The target was a Nudix hydrolase domain-containing protein from Actinomycetota.

Target sequence: MSIRIRVCAFLSRDDEVLLVKHEKESREYWLLPGGGVEQGEDLHQAIIRELKEETSLDVKPRQLLFVGESISPEDRHVLHVCFKCDQIGGDLKVHKDERLKDALFFDKSELAKLTIYPNITSNLIEFLTDENKTKNAEYLGNLWH

Starting antibody Fv, numbered sequentially along each chain: VH: EVQLVESGGGLVQPGGSLRLSCAASGFTVSSYGMSWVRQAPGKGLEWVSVIAIDGRTHYADSVKGRFTISRHNSKNTLYLQMNSLRAEDTAVYYCARFIDIDAVWGQGTTVTVSS VL: DIVMTQSPSFLSASVGDRVTITCRASQGIYNWLAWYQQKPGKAPKLLIYAASMLASGVPSRFSGSGSGTEFTLTISSLQPEDFATYYCQQLDNYFSATFGQGTKLEIK

Every structure and effect described here was predicted, and none rests on a measurement.

## Variant 1

Heavy-chain S31→E + heavy-chain Y32→N + light-chain Y30→R was predicted to be severely damaging relative to the starting design. In CDR-H1, S31 had hydrogen-bonded to target G90 and D91, while Y32 had bonded to target D58 and rested against G89 and G90. Light-chain Y30, in CDR-L1, had touched target H44. The variant could not be placed reliably on the target, and no single replacement could be blamed.

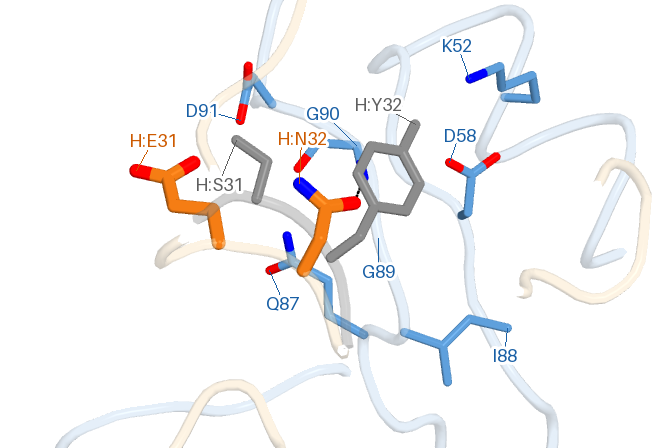
Heavy-chain S31→E + Y32→N near target D58, G90 and D91, with old side chains gray, new ones orange and target residues blue. The close-ups each come from a single predicted structure, whose polar contacts are dashed; the text goes by what most predictions agree on, which may be fewer bonds.

## Variant 2

In CDR-H3, heavy-chain I99→F was expected to reduce affinity sharply. Isoleucine had lain against target D58 and I88. A rigid aromatic ring may have been too bulky for that space, although no dependable pose emerged to confirm this.

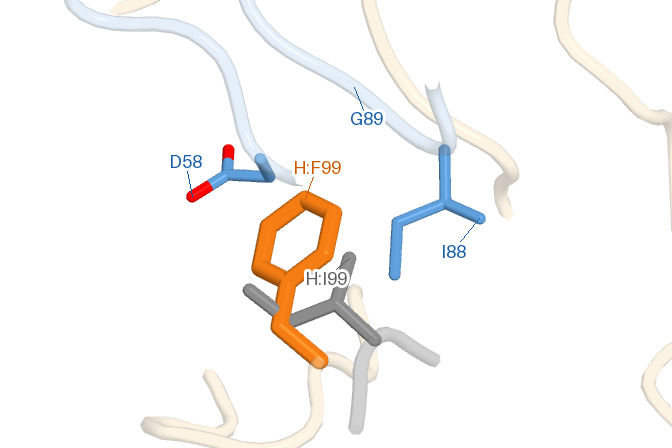
Heavy-chain I99→F beside target D58, I88 and G89.

## Variant 3

Heavy-chain Y32→F was predicted to be highly damaging. The replacement kept the ring but removed the hydroxyl, the likely hydrogen-bond partner of target D58. With the binding pose left uncertain, a role for that hydroxyl in positioning the starting design could only be inferred.

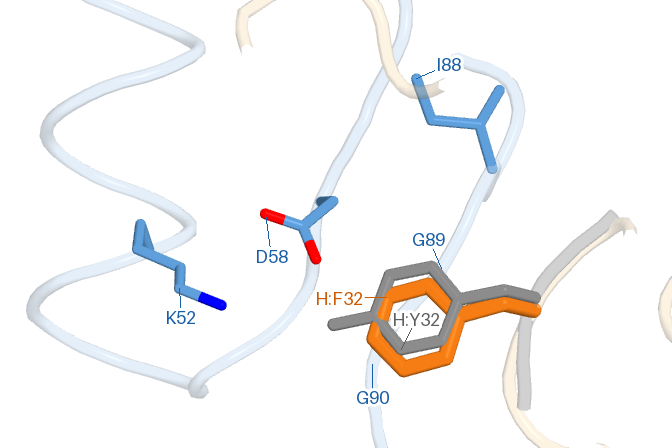
Heavy-chain Y32→F near target D58, G89 and G90.

## Variant 4

Heavy-chain I99→K + light-chain W32→F was expected to reduce affinity greatly. The first replacement put a long, charged side chain where isoleucine had met target D58 and I88. The second shrank a CDR-L1 ring that had covered target H44, K60 and P61. No trustworthy complex was obtained, and the two effects could not be separated.

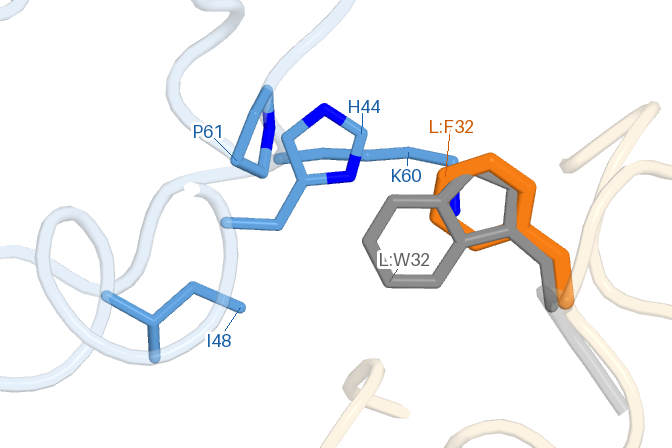
Light-chain W32→F, overlaid on the earlier design's pose, with target H44, I48, K60 and P61.

## Variant 5

Heavy-chain I99→W + heavy-chain I101→H + light-chain L91→W was predicted to be very damaging. The two isoleucines had between them contacted target D58, I88 and I48, and the leucine's backbone had bonded to target K60. Adding rings to both CDR3 loops may have crowded the interface, but the modelled placement was too uncertain to show it.

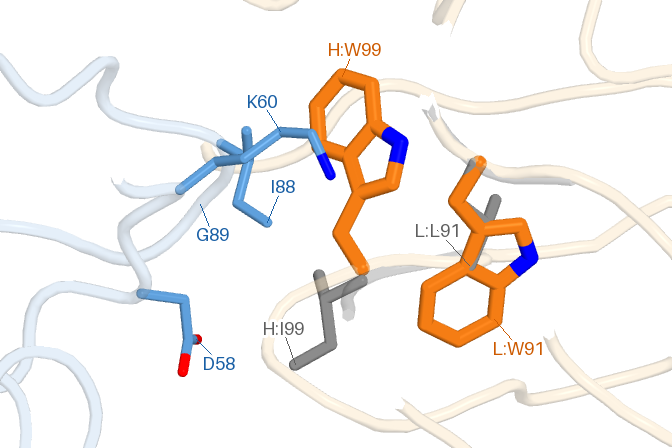
Heavy-chain I99→W + light-chain L91→W, superimposed on the earlier design's pose, near target D58, K60 and I88.

## Variant 6

Light-chain L91→A, in CDR-L3, was predicted to be tolerated, with no real gain, and was not kept. The hydrogen bond to target K60 survived, plausibly because it used the binder's backbone. Elsewhere, heavy-chain D100 reached target I88, while light-chain W32 lost touch with target H44.

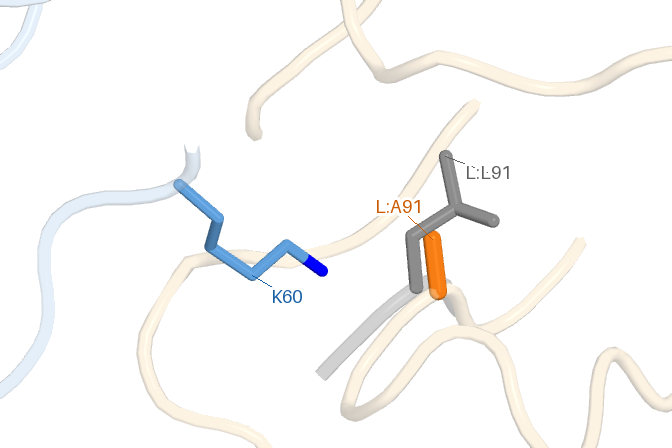
Light-chain L91→A next to target K60.

## Variant 7

Heavy-chain Y32→F + light-chain W32→Q was expected to reduce affinity, so the starting sequence remained the best design so far. The pair removed both the hydroxyl facing target D58 and the aromatic surface against target H44, K60 and P61. Either loss might have contributed, and the new contacts could not be established.

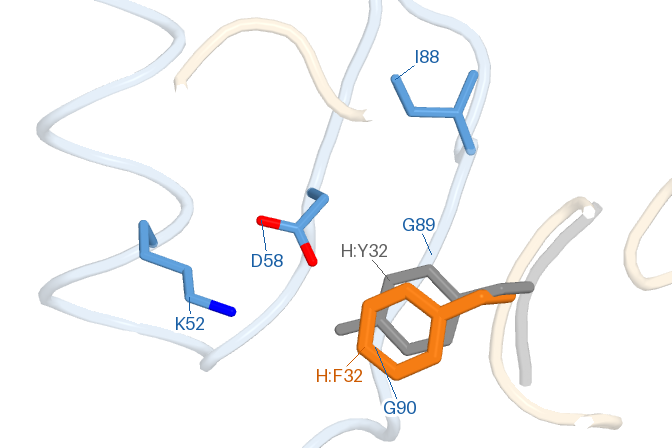
Heavy-chain Y32→F with target K52, D58, G89 and G90.

## Variant 8

Light-chain D92→Y + Y94→E was predicted to be advantageous and became the best design so far. In CDR-L3, position 92 kept its backbone hydrogen bond to target R62. Tyrosine at 94 had only grazed target I88, whereas glutamate formed a salt bridge with R62, despite lying near the like charge of target D86. Light-chain N31 also gained a hydrogen bond to target D42. The salt bridge was a plausible source of the benefit, though this pair did not isolate it.

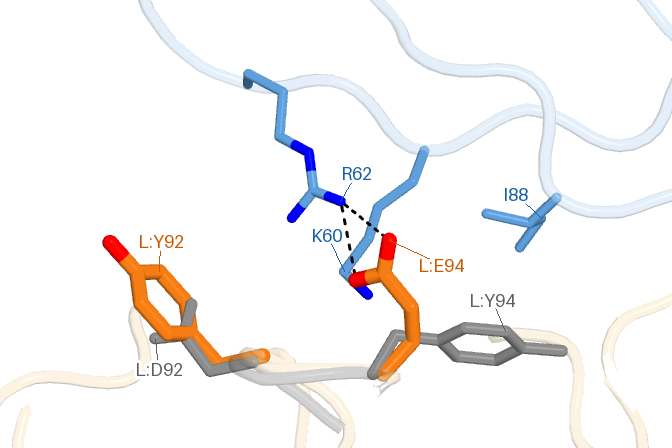
Light-chain D92→Y + Y94→E beside target K60, R62 and I88.

## Variant 9

Light-chain W32→F + S52→Q was expected to enhance affinity, and both replacements were carried forward. The smaller ring still covered target H44, K60 and P61, though it no longer reached I48. In CDR-L2, serine had made no consistent contact, while the longer glutamine hydrogen-bonded to the backbone of target G40.

Heavy-chain D100 took over from heavy-chain I101 against target I48, and light-chain M53 drew away from target Q45. Heavy-chain Y32 lost its bond to target D58, which therefore seemed dispensable in this setting. Neither replacement could be credited alone.

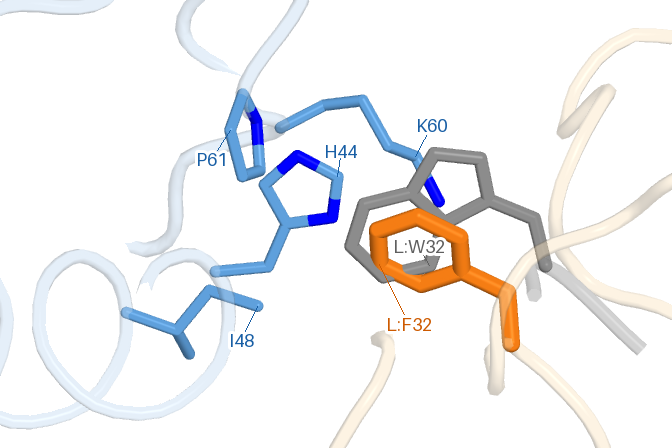
Light-chain W32→F against target H44, I48, K60 and P61.

## Variant 10

Heavy-chain S31→V + I53→L was predicted to be strongly damaging and was dropped. Valine preserved the backbone pairing with target G90 but, lacking a hydroxyl, only pressed against target D91 where serine had hydrogen-bonded. In CDR-H2, leucine kept the contact with target Q87 and added I88. Heavy-chain Y32 regained its bond to target D58, and light-chain M53 again met target Q45. Depriving the D91 carboxylate of a polar partner may have outweighed these gains, although the leucine could also have been responsible.

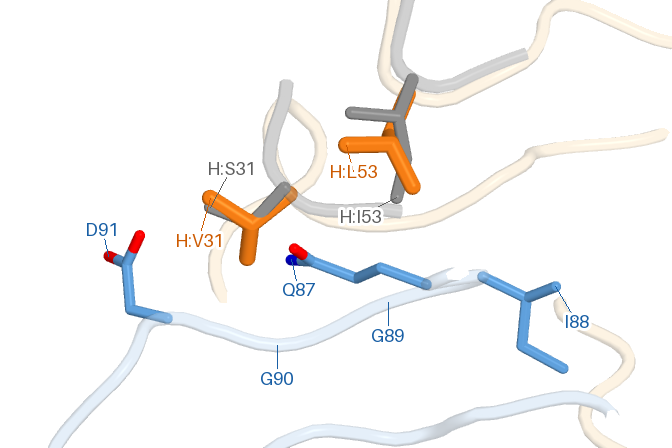
Heavy-chain S31→V + I53→L along target Q87, I88, G90 and D91.

## Variant 11

The single CDR-L1 replacement light-chain N31→T was expected to enhance affinity substantially and gave the best design so far. Threonine kept the hydrogen bond to target D42, and two neighbours, light-chain Q52 and the backbone of light-chain A50, formed new ones to target Q45. The compact, branched side chain may have let CDR-L2 settle more closely against the target helix carrying Q45.

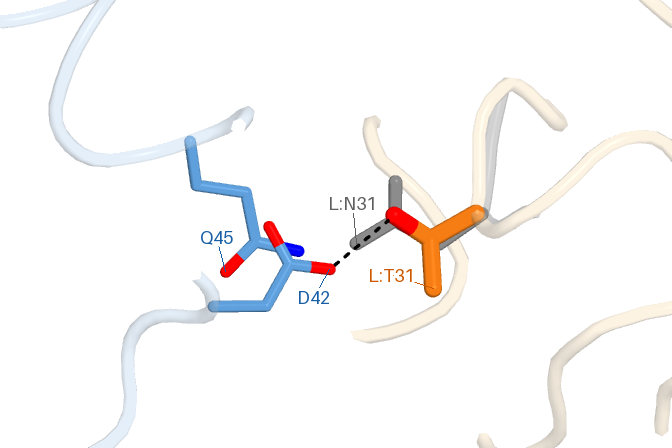
Light-chain N31→T near target D42 and Q45.

## Variant 12

Heavy-chain I99→T was predicted to be tolerated, leaving affinity about unchanged, and the variant was not adopted. Threonine stayed against target D58 but gave up isoleucine's contact with target I88. Set beside the phenylalanine result, this suggested that a compact, branched shape mattered more here than hydrophobic surface.

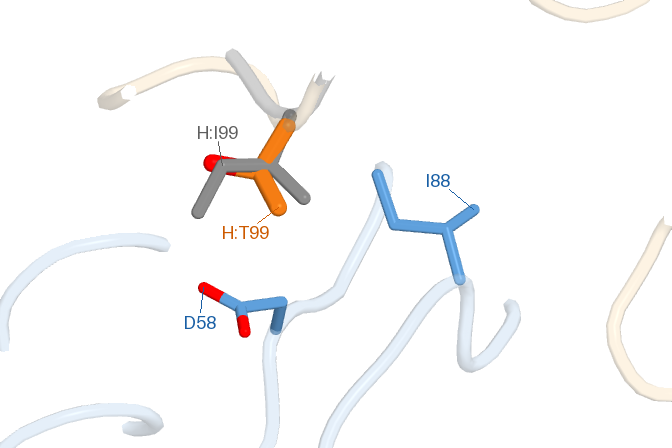
Heavy-chain I99→T beside target D58 and I88.

## Variant 13

Heavy-chain I99→T + light-chain E94→Y was expected to reduce affinity and was set aside. Threonine again touched only target D58. The restored tyrosine leaned on target I88 but forfeited the salt bridge to target R62, while heavy-chain G33 gained a backbone hydrogen bond with I88. Since the threonine alone had been neutral, losing the charge pair was the likeliest cause.

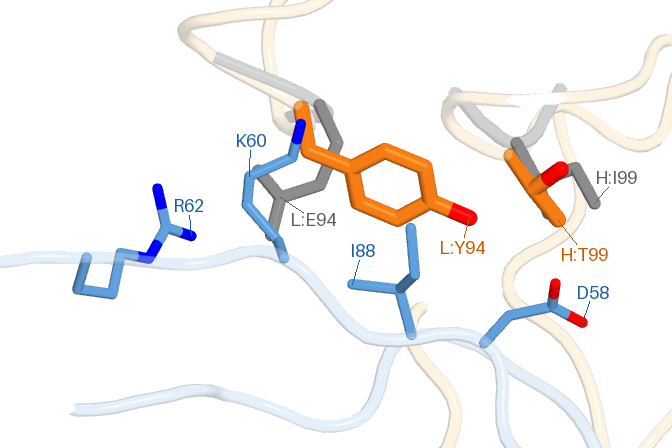
Heavy-chain I99→T + light-chain E94→Y with target D58, K60, R62 and I88.

## Variant 14

Heavy-chain G33→L + heavy-chain I99→T + light-chain M53→F was predicted to be advantageous, and all three replacements were kept. In CDR-H1, glycine had scarcely reached target I88, whereas leucine made a backbone-to-backbone hydrogen bond with it. Threonine retained target D58 and released I88, which light-chain E94 now touched. In CDR-L2, phenylalanine lay against target Q45, which methionine had only brushed. The threonine's earlier neutrality pointed to the other two replacements, but their shares were unknown.

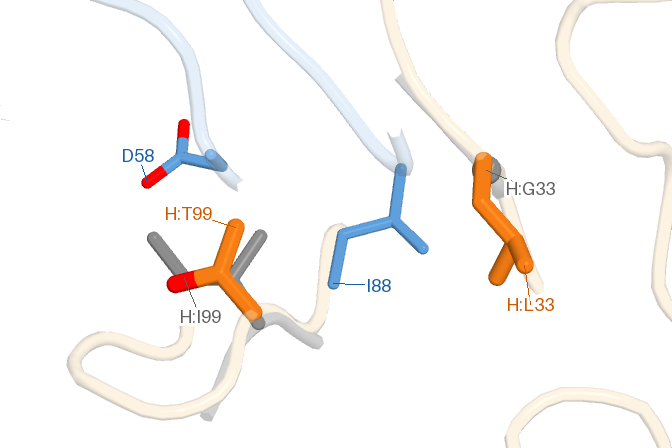
Heavy-chain G33→L + I99→T near target D58 and I88.

## The resulting design

Variant 14 was the best design overall, with a confidently modelled interface and predicted affinity far above that of the start. It carried heavy-chain G33→L + I99→T and light-chain N31→T + W32→F + S52→Q + M53→F + D92→Y + Y94→E.

Final sequence: VH: EVQLVESGGGLVQPGGSLRLSCAASGFTVSSYLMSWVRQAPGKGLEWVSVIAIDGRTHYADSVKGRFTISRHNSKNTLYLQMNSLRAEDTAVYYCARFTDIDAVWGQGTTVTVSS VL: DIVMTQSPSFLSASVGDRVTITCRASQGIYTFLAWYQQKPGKAPKLLIYAAQFLASGVPSRFSGSGSGTEFTLTISSLQPEDFATYYCQQLYNEFSATFGQGTKLEIK

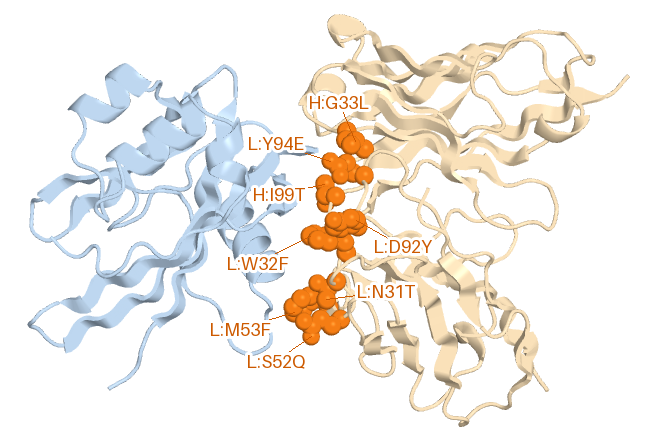
The whole final complex, with the target pale blue, the binder pale orange and side chains that differ from the start as orange spheres.

## What the predictions favored

On the light chain, the predictions favored neutral hydrogen-bonding side chains, T31 and Q52, facing target G40, D42 and Q45. Aromatic rings at light-chain 30, 32 and 53 together covered target H44, Q45, K60 and P61, with phenylalanine sufficient at 32 alongside Q52. Acidic side chains met the target's basic strand: light-chain E94 paired with target R62, and heavy-chain D100, which was never varied, with target K60. Light-chain 91 bonded through its backbone and accepted leucine or alanine.

On the heavy chain, the favored arrangement followed the target from Q87 to D91, using backbone hydrogen bonds from positions 31 and 33 and packing from Y32 and I53. A small polar side chain at 31, tyrosine at 32, and isoleucine or threonine at 99 suited it.

The predictions argued against phenylalanine at heavy-chain 32 or 99 and against returning light-chain E94 to tyrosine. Lysine or tryptophan at heavy-chain 99, glutamate or valine at heavy-chain 31, and polar replacements for the rings at light-chain 30 and 32 also looked unfavorable, though these were tried only in combinations.